# Design review: a nanobody against a bacterial zinc ribbon domain-containing protein

The starting design was this 123-residue nanobody: QVQLVESGGGLAQAGGSLRLSCAASGRTDDTNLMAWFRQPPGKEREFVAAGLTWFDVTYYADSVKGRFTISRDNAKNTVYLQMNSLKPEDTAVYYCAATLSLRWRAPEAYDYWGQGTQVTVSS

Its target was a bacterial zinc ribbon domain-containing protein: MGMSYEAICNDCGAKFTANEGGGFVFHLLHCDRCGAERAISFKEIGEPHLRYIKGLGVPYSGMTAEHDRHIQETYPGDPMDRDEYEAAVEQLCGQCECGGAYRFNAPPRCPECRSANLRKDPAARRICYD

Modelled complex:
């Protein structure tokens, strides 16, 4: 599941909304340089996503479990492991306008100073998204 | 934003065949699944068949496996249900549906519905 929260930059004090984690039909990646967000749908990824689901051996999520089991039982193509899959998705996302690359493991960054040194605002609500 | 129009319903004899069509228009790129549901007389709407809109993966209710085939014509944005070996129990209003979700079996997961087409299978 994904989460949206209010972040405070420890380096410059800027406040902004940060998002982490994908939903039931998409992944969310961040640029490793500027922190820009890139949502990529499973439809946009295509067959590599089916290959990844086949290789998992467990559901991707509770809300997709019936679909995931069907893929695992019936899809005839070869499975793809997580490292192969993530590399393929990162390549599909392309290059960020700032020249950085979108990565699954890149953190959100401050839009003002690009610092990844962030804290969650304890006074603000967090929102889960799907 | 997606409009669905079914056609091809009608009267058939037991053992016969019918082909239903569902023409999709509007923002058809906003879907992951297109499906057929049916509502028999006096019963609740039930799942029949579904397909991914972006790859050749299909799903069928046990009661229709081997008899019904779902297919797509991407150029026409049209989904078909070929119904063979029809039985009186197949009598129902058949609905086309579409969703962005991957929950293929659950009617409540579908965002867009057609108006339905009647299929009647006699004796």
């Amino acid at each position: 599941m994904g989460m949206s929260y209010e972040a405070i930059c420890n380096d410059c004090g800027a406040k902004f909304t940060a998002n982490e984690g994908g939903g039931f039909v998409f992944h969310l990646l961040h640029c490793d340089r500027c922190g820009a967000e890139r949502a990529i749908s499973f439809k946009e990824i295509g067959e590599p996503h089916l290959r990844y689901i086949k290789g998992l051996g467990v559901p991707y999520s509770g809300m997709t479990a019936e679909h995931d089991r069907h893929i695992q039982e019936t899809y005839p193509g070869d499975p793809m492991d997580r490292d192969e899959y993530e590399a393929a998705v990162e390549q599909l996302c392309g290059q960020c306008e700032c020249g950085g690359a979108y990565r699954f493991n890149a953190p959100p960054r401050c839009p003002e100073c690009r610092s990844a040194n962030l804290r969650k605002d304890p006074a603000a609500r967090r929102i889960c998204y799907d | 934003q997606v409009q669905l129009v079914e056609s091809g319903g009608g009267l058939a004899q037991a053992g016969g065949s019918l082909r239903l069509s569902c023409a999709a228009s509007g923002r058809t790129d906003d879907t992951n699944l297109m499906a057929w549901f049916r509502q028999p007389p006096g019963k609740e709407r039930e799942f029949v068949a579904a397909g991914l809109t972006w790859f050749d993966v299909t799903y069928y209710a046990d009661s229709v496996k081997g008899r019904f085939t779902i297919s797509r014509d991407n150029a026409k944005n049209t989904v078909y249900l070929q119904m063979n070996s029809l039985k009186p129990e197949d009598t129902a209003v058949y609905y086309c549906a579409a969703t962005l979700s991957l929950r293929w079996r659950a009617p409540e997961a579908y965002d867009y519905w057609g108006q339905g087409t009647q299929v009647t299978v006699s004796s």

Nothing was measured experimentally, so all structures and binding effects are computed predictions. Numbering is sequential along each chain and follows no antibody scheme.

The nanobody sat mainly on the target's helices. In CDR2, W54 lay against target F42, K43, G46 and L50, and F55 against target E47, L50 and Y75. Binder L52, V57, T58 and Y59 covered target H67, H70 and I71. From CDR3, L102 reached target V25 and H67, W104 rested on E66 and H67, and R105 formed a salt bridge with E66. CDR1 residues D29 and T31 made backbone hydrogen bonds to target K43.

Each step was compared with the parent, meaning the best design up to that point.

## 1. L52→I

With L52→I, predicted binding was much weaker, and the edit was dropped. Leucine had packed against target H67, whereas the variant could not be placed reliably. Isoleucine is the same size but branches next to the backbone, so this CDR2 position may depend on shape as well as hydrophobicity.

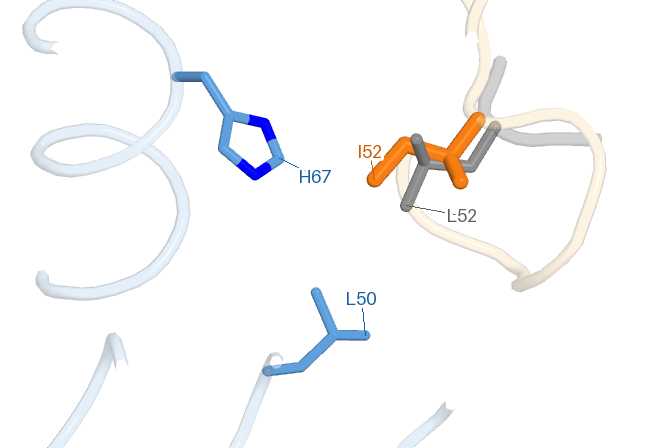
L52→I beside target L50 and H67, with the old side chain in gray, the new one in orange and target residues in blue. Throughout, dashed lines are the polar contacts of just the one model drawn; some don't hold up in repeat predictions, and the text doesn't count them.

## 2. F55→I + L102→H + W104→D

F55→I + L102→H + W104→D was expected to hurt greatly, leaving the parent unchanged. The original residues had covered target E47, L50 and Y75 on one side and V25, E66 and H67 on the other. No dependable binding arrangement emerged. Losing aromatic surface or bringing a negative charge near E66 could have contributed, but no edit was isolated.

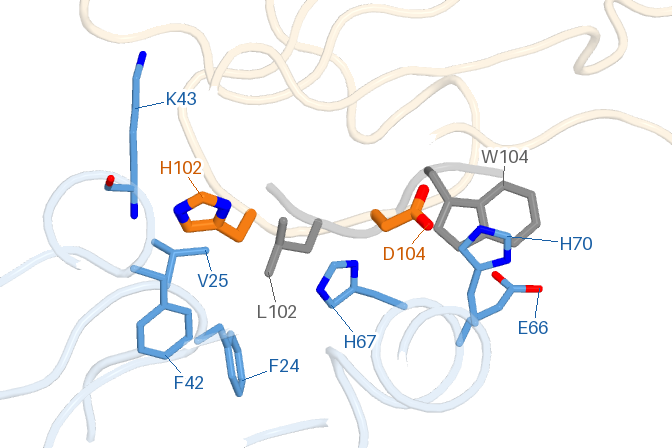
L102→H and W104→D laid onto the parent's pose, with target residues including V25, E66 and H67.

## 3. W54→M

The W54→M variant was predicted to bind far worse and was discarded. Tryptophan had spanned target F42, K43, G46 and L50; with methionine, the nanobody's placement became uncertain. A glycine such as G46 leaves a hollow on a helix, which a broad, rigid ring probably filled better than a flexible chain.

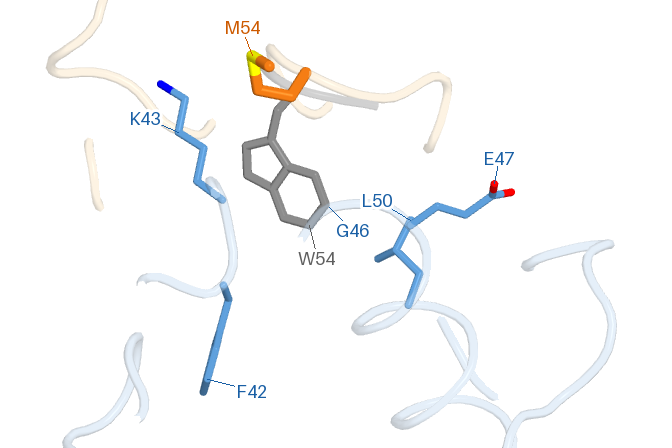
W54→M among target F42, K43, G46, E47 and L50.

## 4. Y59→L

Y59→L made predicted binding much weaker, so the parent stood. The CDR2 tyrosine had hydrogen-bonded to target H67 while lying against H70. Leucine has neither a hydroxyl nor a flat ring to offer those histidines. That was a plausible cause, though the modelled complex was too uncertain to confirm it.

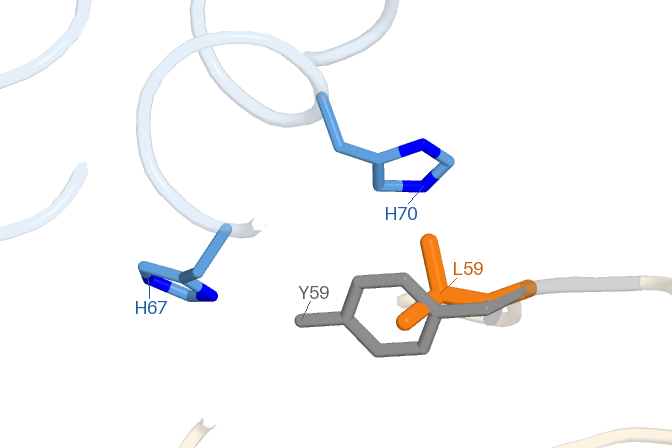
Y59→L superimposed on the parent's pose, beside target H67 and H70.

## 5. L52→P + L100→M + W104→Q

The combination L52→P + L100→M + W104→Q was predicted to bind far worse and was set aside. In the parent, L52 had met target H67, L100 had grazed V25, and W104 had covered E66 and H67. The variant's contacts could not be established. Proline may have distorted CDR2, and glutamine removed a ring from CDR3, but the effects were inseparable.

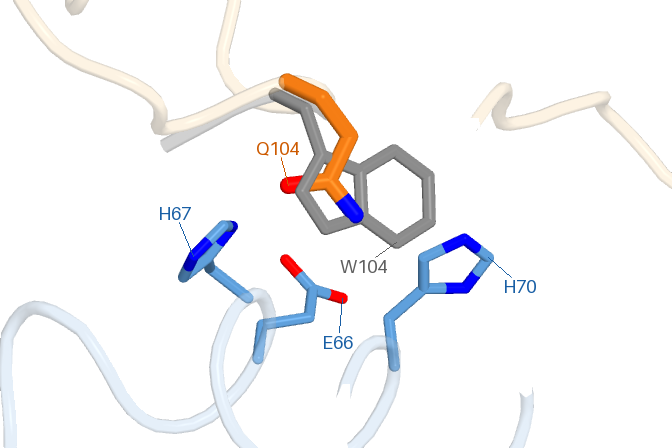
W104→Q laid onto the parent's pose near target E66, H67 and H70.

## 6. L100→V + W104→Y + A109→S

With L100→V + W104→Y + A109→S, predicted binding was stronger, and this design became the parent. V100 only brushed target V25, as leucine had, and position 109 had no consistent target contact before or after.

Where W104 had packed against target E66 and H67, Y104 packed against E66 and made a backbone hydrogen bond to it. Binder R105 gained a backbone bond to E66 too. A smaller aromatic group may have let CDR3 settle more favorably, although the gain could not be assigned to any one edit.

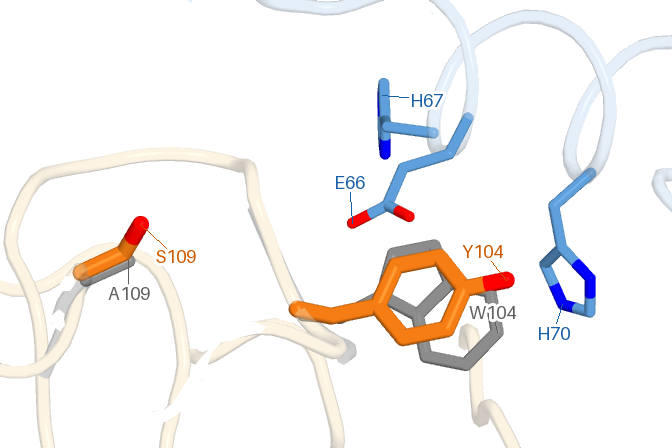
W104→Y and A109→S, shown with target E66, H67 and H70.

## 7. T31→N

T31→N was expected to hurt badly and was not kept. In this parent, T31 made only glancing contact with target K43, yet the variant had no trustworthy placement. So light a contact did not explain the loss. Threonine may instead have supported the shape of CDR1.

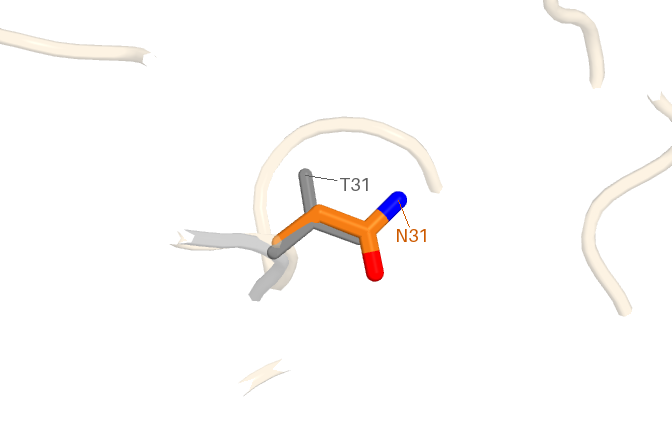
T31→N overlaid on the parent's pose, with no target residue close enough to draw.

## 8. T58→S

After T58→S, predicted binding was essentially unchanged, and the parent kept threonine. Both residues made a backbone hydrogen bond to target H70. Such a bond does not need threonine's extra methyl group, which may explain why removing it mattered little.

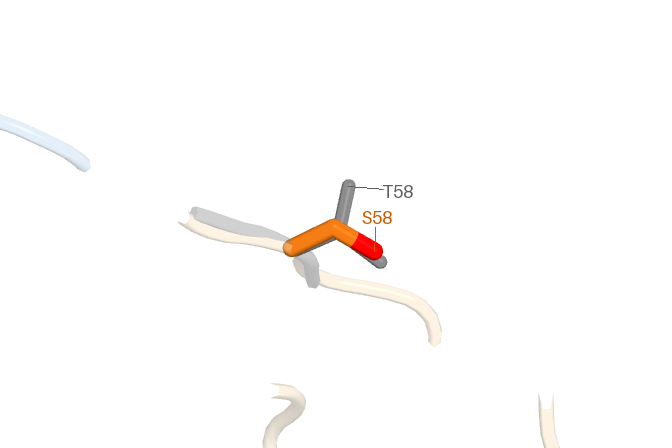
T58→S, with no target residue near enough to appear.

## 9. T58→P

The T58→P variant was predicted to bind better and became the parent. The backbone hydrogen bond to target H70 persisted, so that contact did not account for the gain. Proline restricts the backbone while its carbonyl can still accept a hydrogen bond. It may have held CDR2 in a suitable shape more firmly than threonine or serine did.

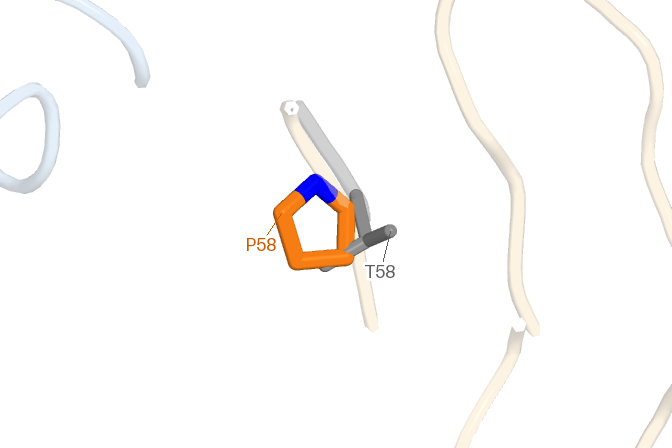
T58→P, with no target residue within drawing distance.

## 10. Y104→H

Predicted binding was far weaker with Y104→H, so tyrosine stayed. Histidine still lay against target E66 but lost the backbone bond to it and the packing against H67. Binder R105 also lost its backbone bond to E66, and L52 lost contact with target L50. Since tryptophan and tyrosine had both been accommodated, histidine's ring was perhaps too small or too polar here.

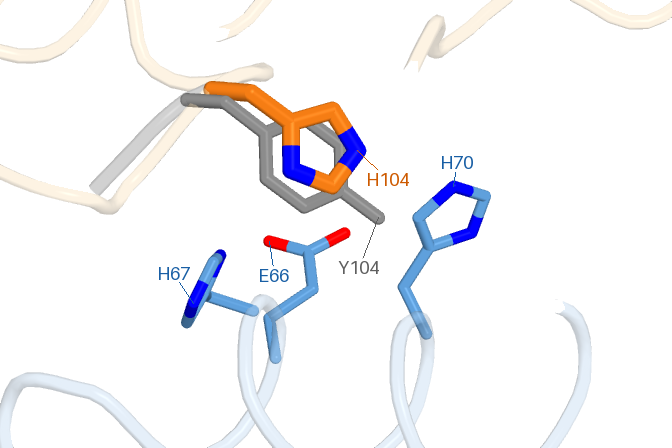
Y104→H next to target E66, H67 and H70.

## 11. N32→T + L52→W + Y104→F

Together, N32→T + L52→W + Y104→F were expected to hurt severely, and none was retained. N32 had skimmed target V25 and K43, L52 had packed against L50 and H67, and Y104 had engaged E66 and H67. No convincing complex was obtained. Tryptophan may have overcrowded position 52, but the CDR1 edit or the missing tyrosine hydroxyl could also have mattered.

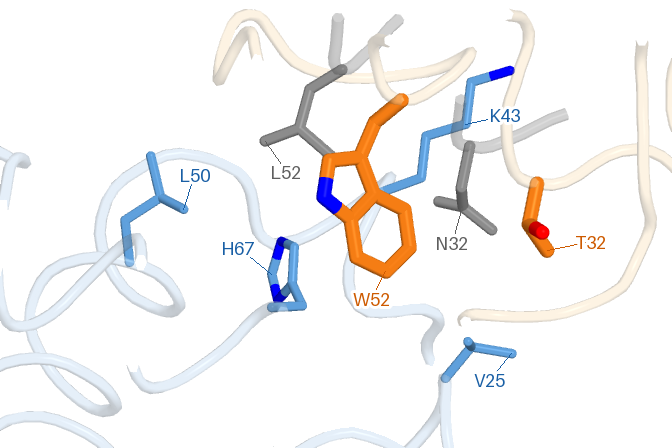
L52→W and N32→T with target V25, K43, L50 and H67.

## 12. V57→I

V57→I left predicted binding about the same and was not adopted. Valine had packed against target I71, and the longer isoleucine also reached L50 and Y75. Meanwhile, binder L52 lost its contact with L50. The added carbon seemed to redistribute hydrophobic packing without a net benefit.

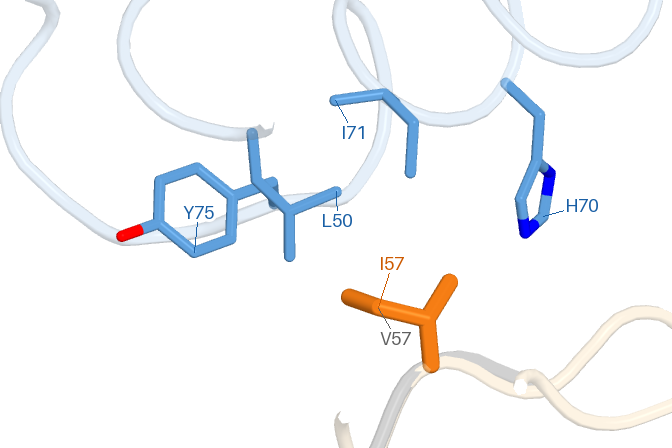
V57→I among target L50, H70, I71 and Y75.

## 13. F55→G

With F55→G, the nanobody was predicted to bind much worse, and the parent was retained. Phenylalanine had rested against target E47, L50 and Y75. Without it, the nanobody shifted, G55 merely grazed target Y60 and S61, and binder L52 left H67. The ring probably helped locate CDR2, and glycine's flexibility may have compounded its removal.

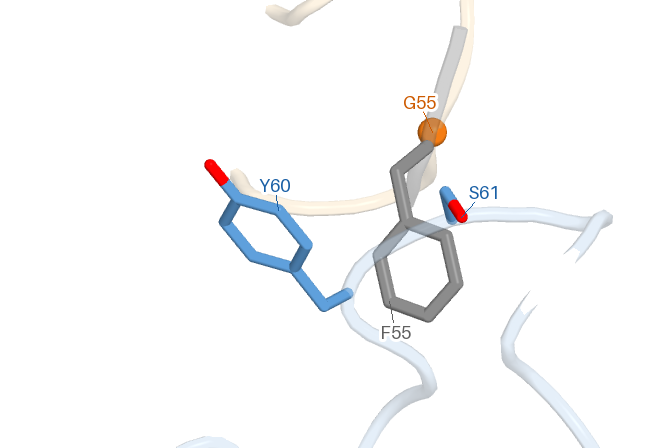
F55→G near target Y60 and S61, with the parent laid onto the new pose.

## 14. F55→M + Y59→L + L102→M

F55→M + Y59→L + L102→M gave much weaker predicted binding and was dropped. F55 had covered target E47, L50 and Y75, Y59 had engaged H67 and H70, and L102 had met V25 and H67. The variant's position remained unresolved. Y59→L alone had been very costly in step 4, so this result said little about either methionine.

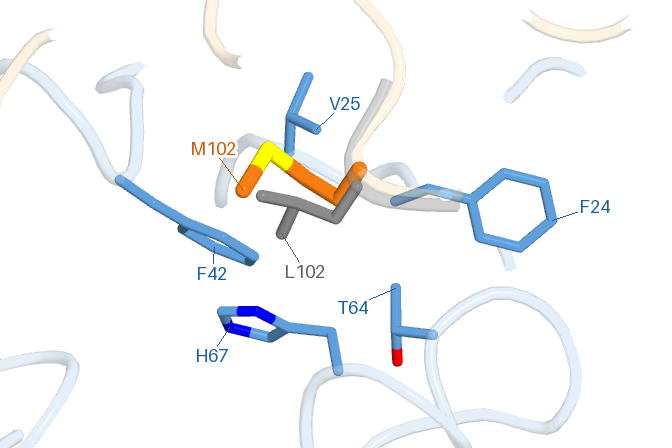
L102→M placed on the parent's pose, among target F24, V25, F42, T64 and H67.

## 15. F55→T

The edit F55→T was expected to hurt greatly, so phenylalanine remained. Threonine exchanged the ring's packing for a hydrogen bond to target E47. Binder T53 gained a hydrogen bond to target K43 and V57 reached Y75, while Y104 and R105 lost their backbone bonds to E66. Taken with the glycine result, this suggested that the site needed a large nonpolar surface, which new polar contacts did not replace.

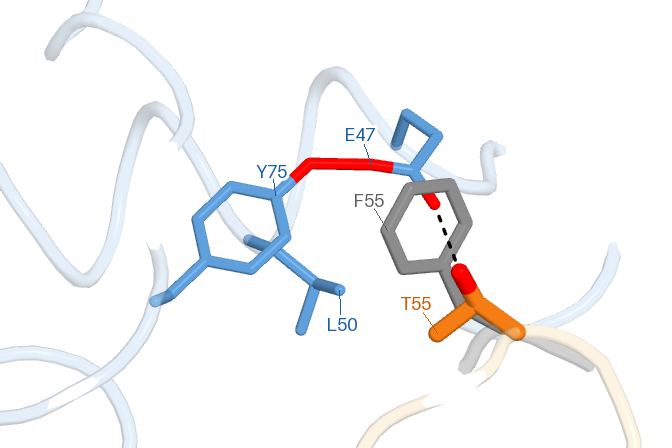
F55→T beside target E47, L50 and Y75.

## 16. R103→L

Predicted binding hardly changed with R103→L, and the parent kept arginine. Either side chain packed against target M63, suggesting that a hydrocarbon surface sufficed without the charge. Binder L52 lost contact with target H67, and Y104 and R105 lost their backbone bonds to E66. Those bonds alone were therefore unlikely to explain steps 6, 10 and 15.

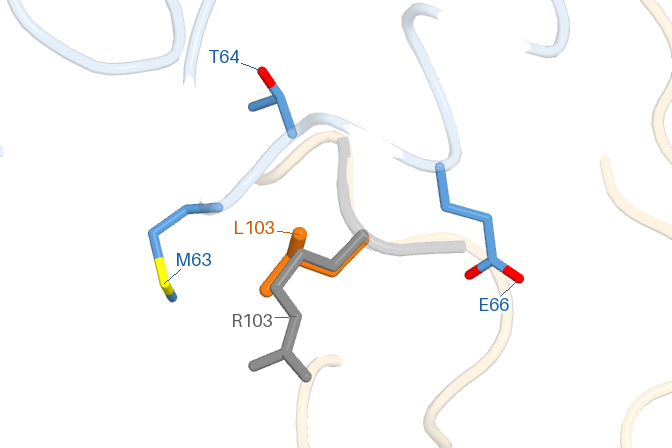
R103→L alongside target M63, T64 and E66.

## The resulting design

The best design overall came from step 9 and carried T58→P + L100→V + W104→Y + A109→S. It was predicted to bind far better than the start, with moderate confidence in the modelled interface.

Its sequence was: QVQLVESGGGLAQAGGSLRLSCAASGRTDDTNLMAWFRQPPGKEREFVAAGLTWFDVPYYADSVKGRFTISRDNAKNTVYLQMNSLKPEDTAVYYCAATVSLRYRAPESYDYWGQGTQVTVSS

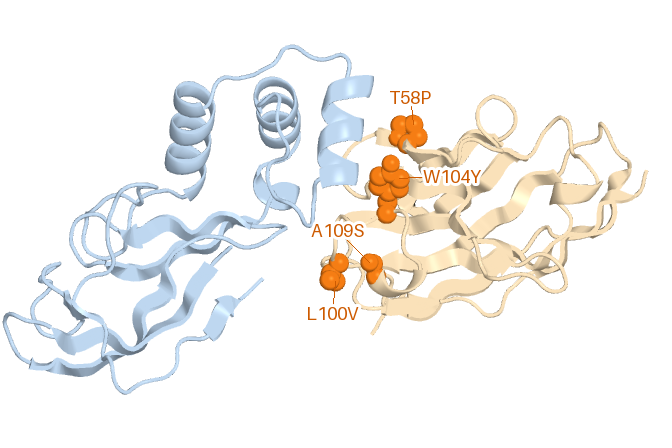
The whole final complex, with the target in pale blue, the binder in pale orange and side chains that differ from the start as orange spheres.

## What the predictions favored

The predictions favored an aromatic CDR2 surface against the target's helices: W54 over target F42, K43, G46 and L50, F55 against E47, L50 and Y75, and Y59 engaging H67 and H70. Supporting these, binder position 52 preferred leucine to isoleucine, and position 58 preferred proline, possibly for its rigidity. Position 57 accepted valine or isoleucine.

In CDR3, the favored arrangement put Y104 against target E66 and H67. It arrived with V100 and S109, whose separate contributions remained unknown. Binder L102 covered target V25 and H67, and R105 supplied the salt bridge to E66, though neither was edited alone. Position 103 accepted arginine or leucine against target M63. In CDR1, D29 and T31 made backbone bonds to target K43, and threonine was strongly preferred to asparagine at 31.

The predictions argued against replacing the rings at 54, 55 and 59 with smaller nonaromatic residues, and against histidine at 104. They favored preserving shape and aromatic packing over simply adding contacts.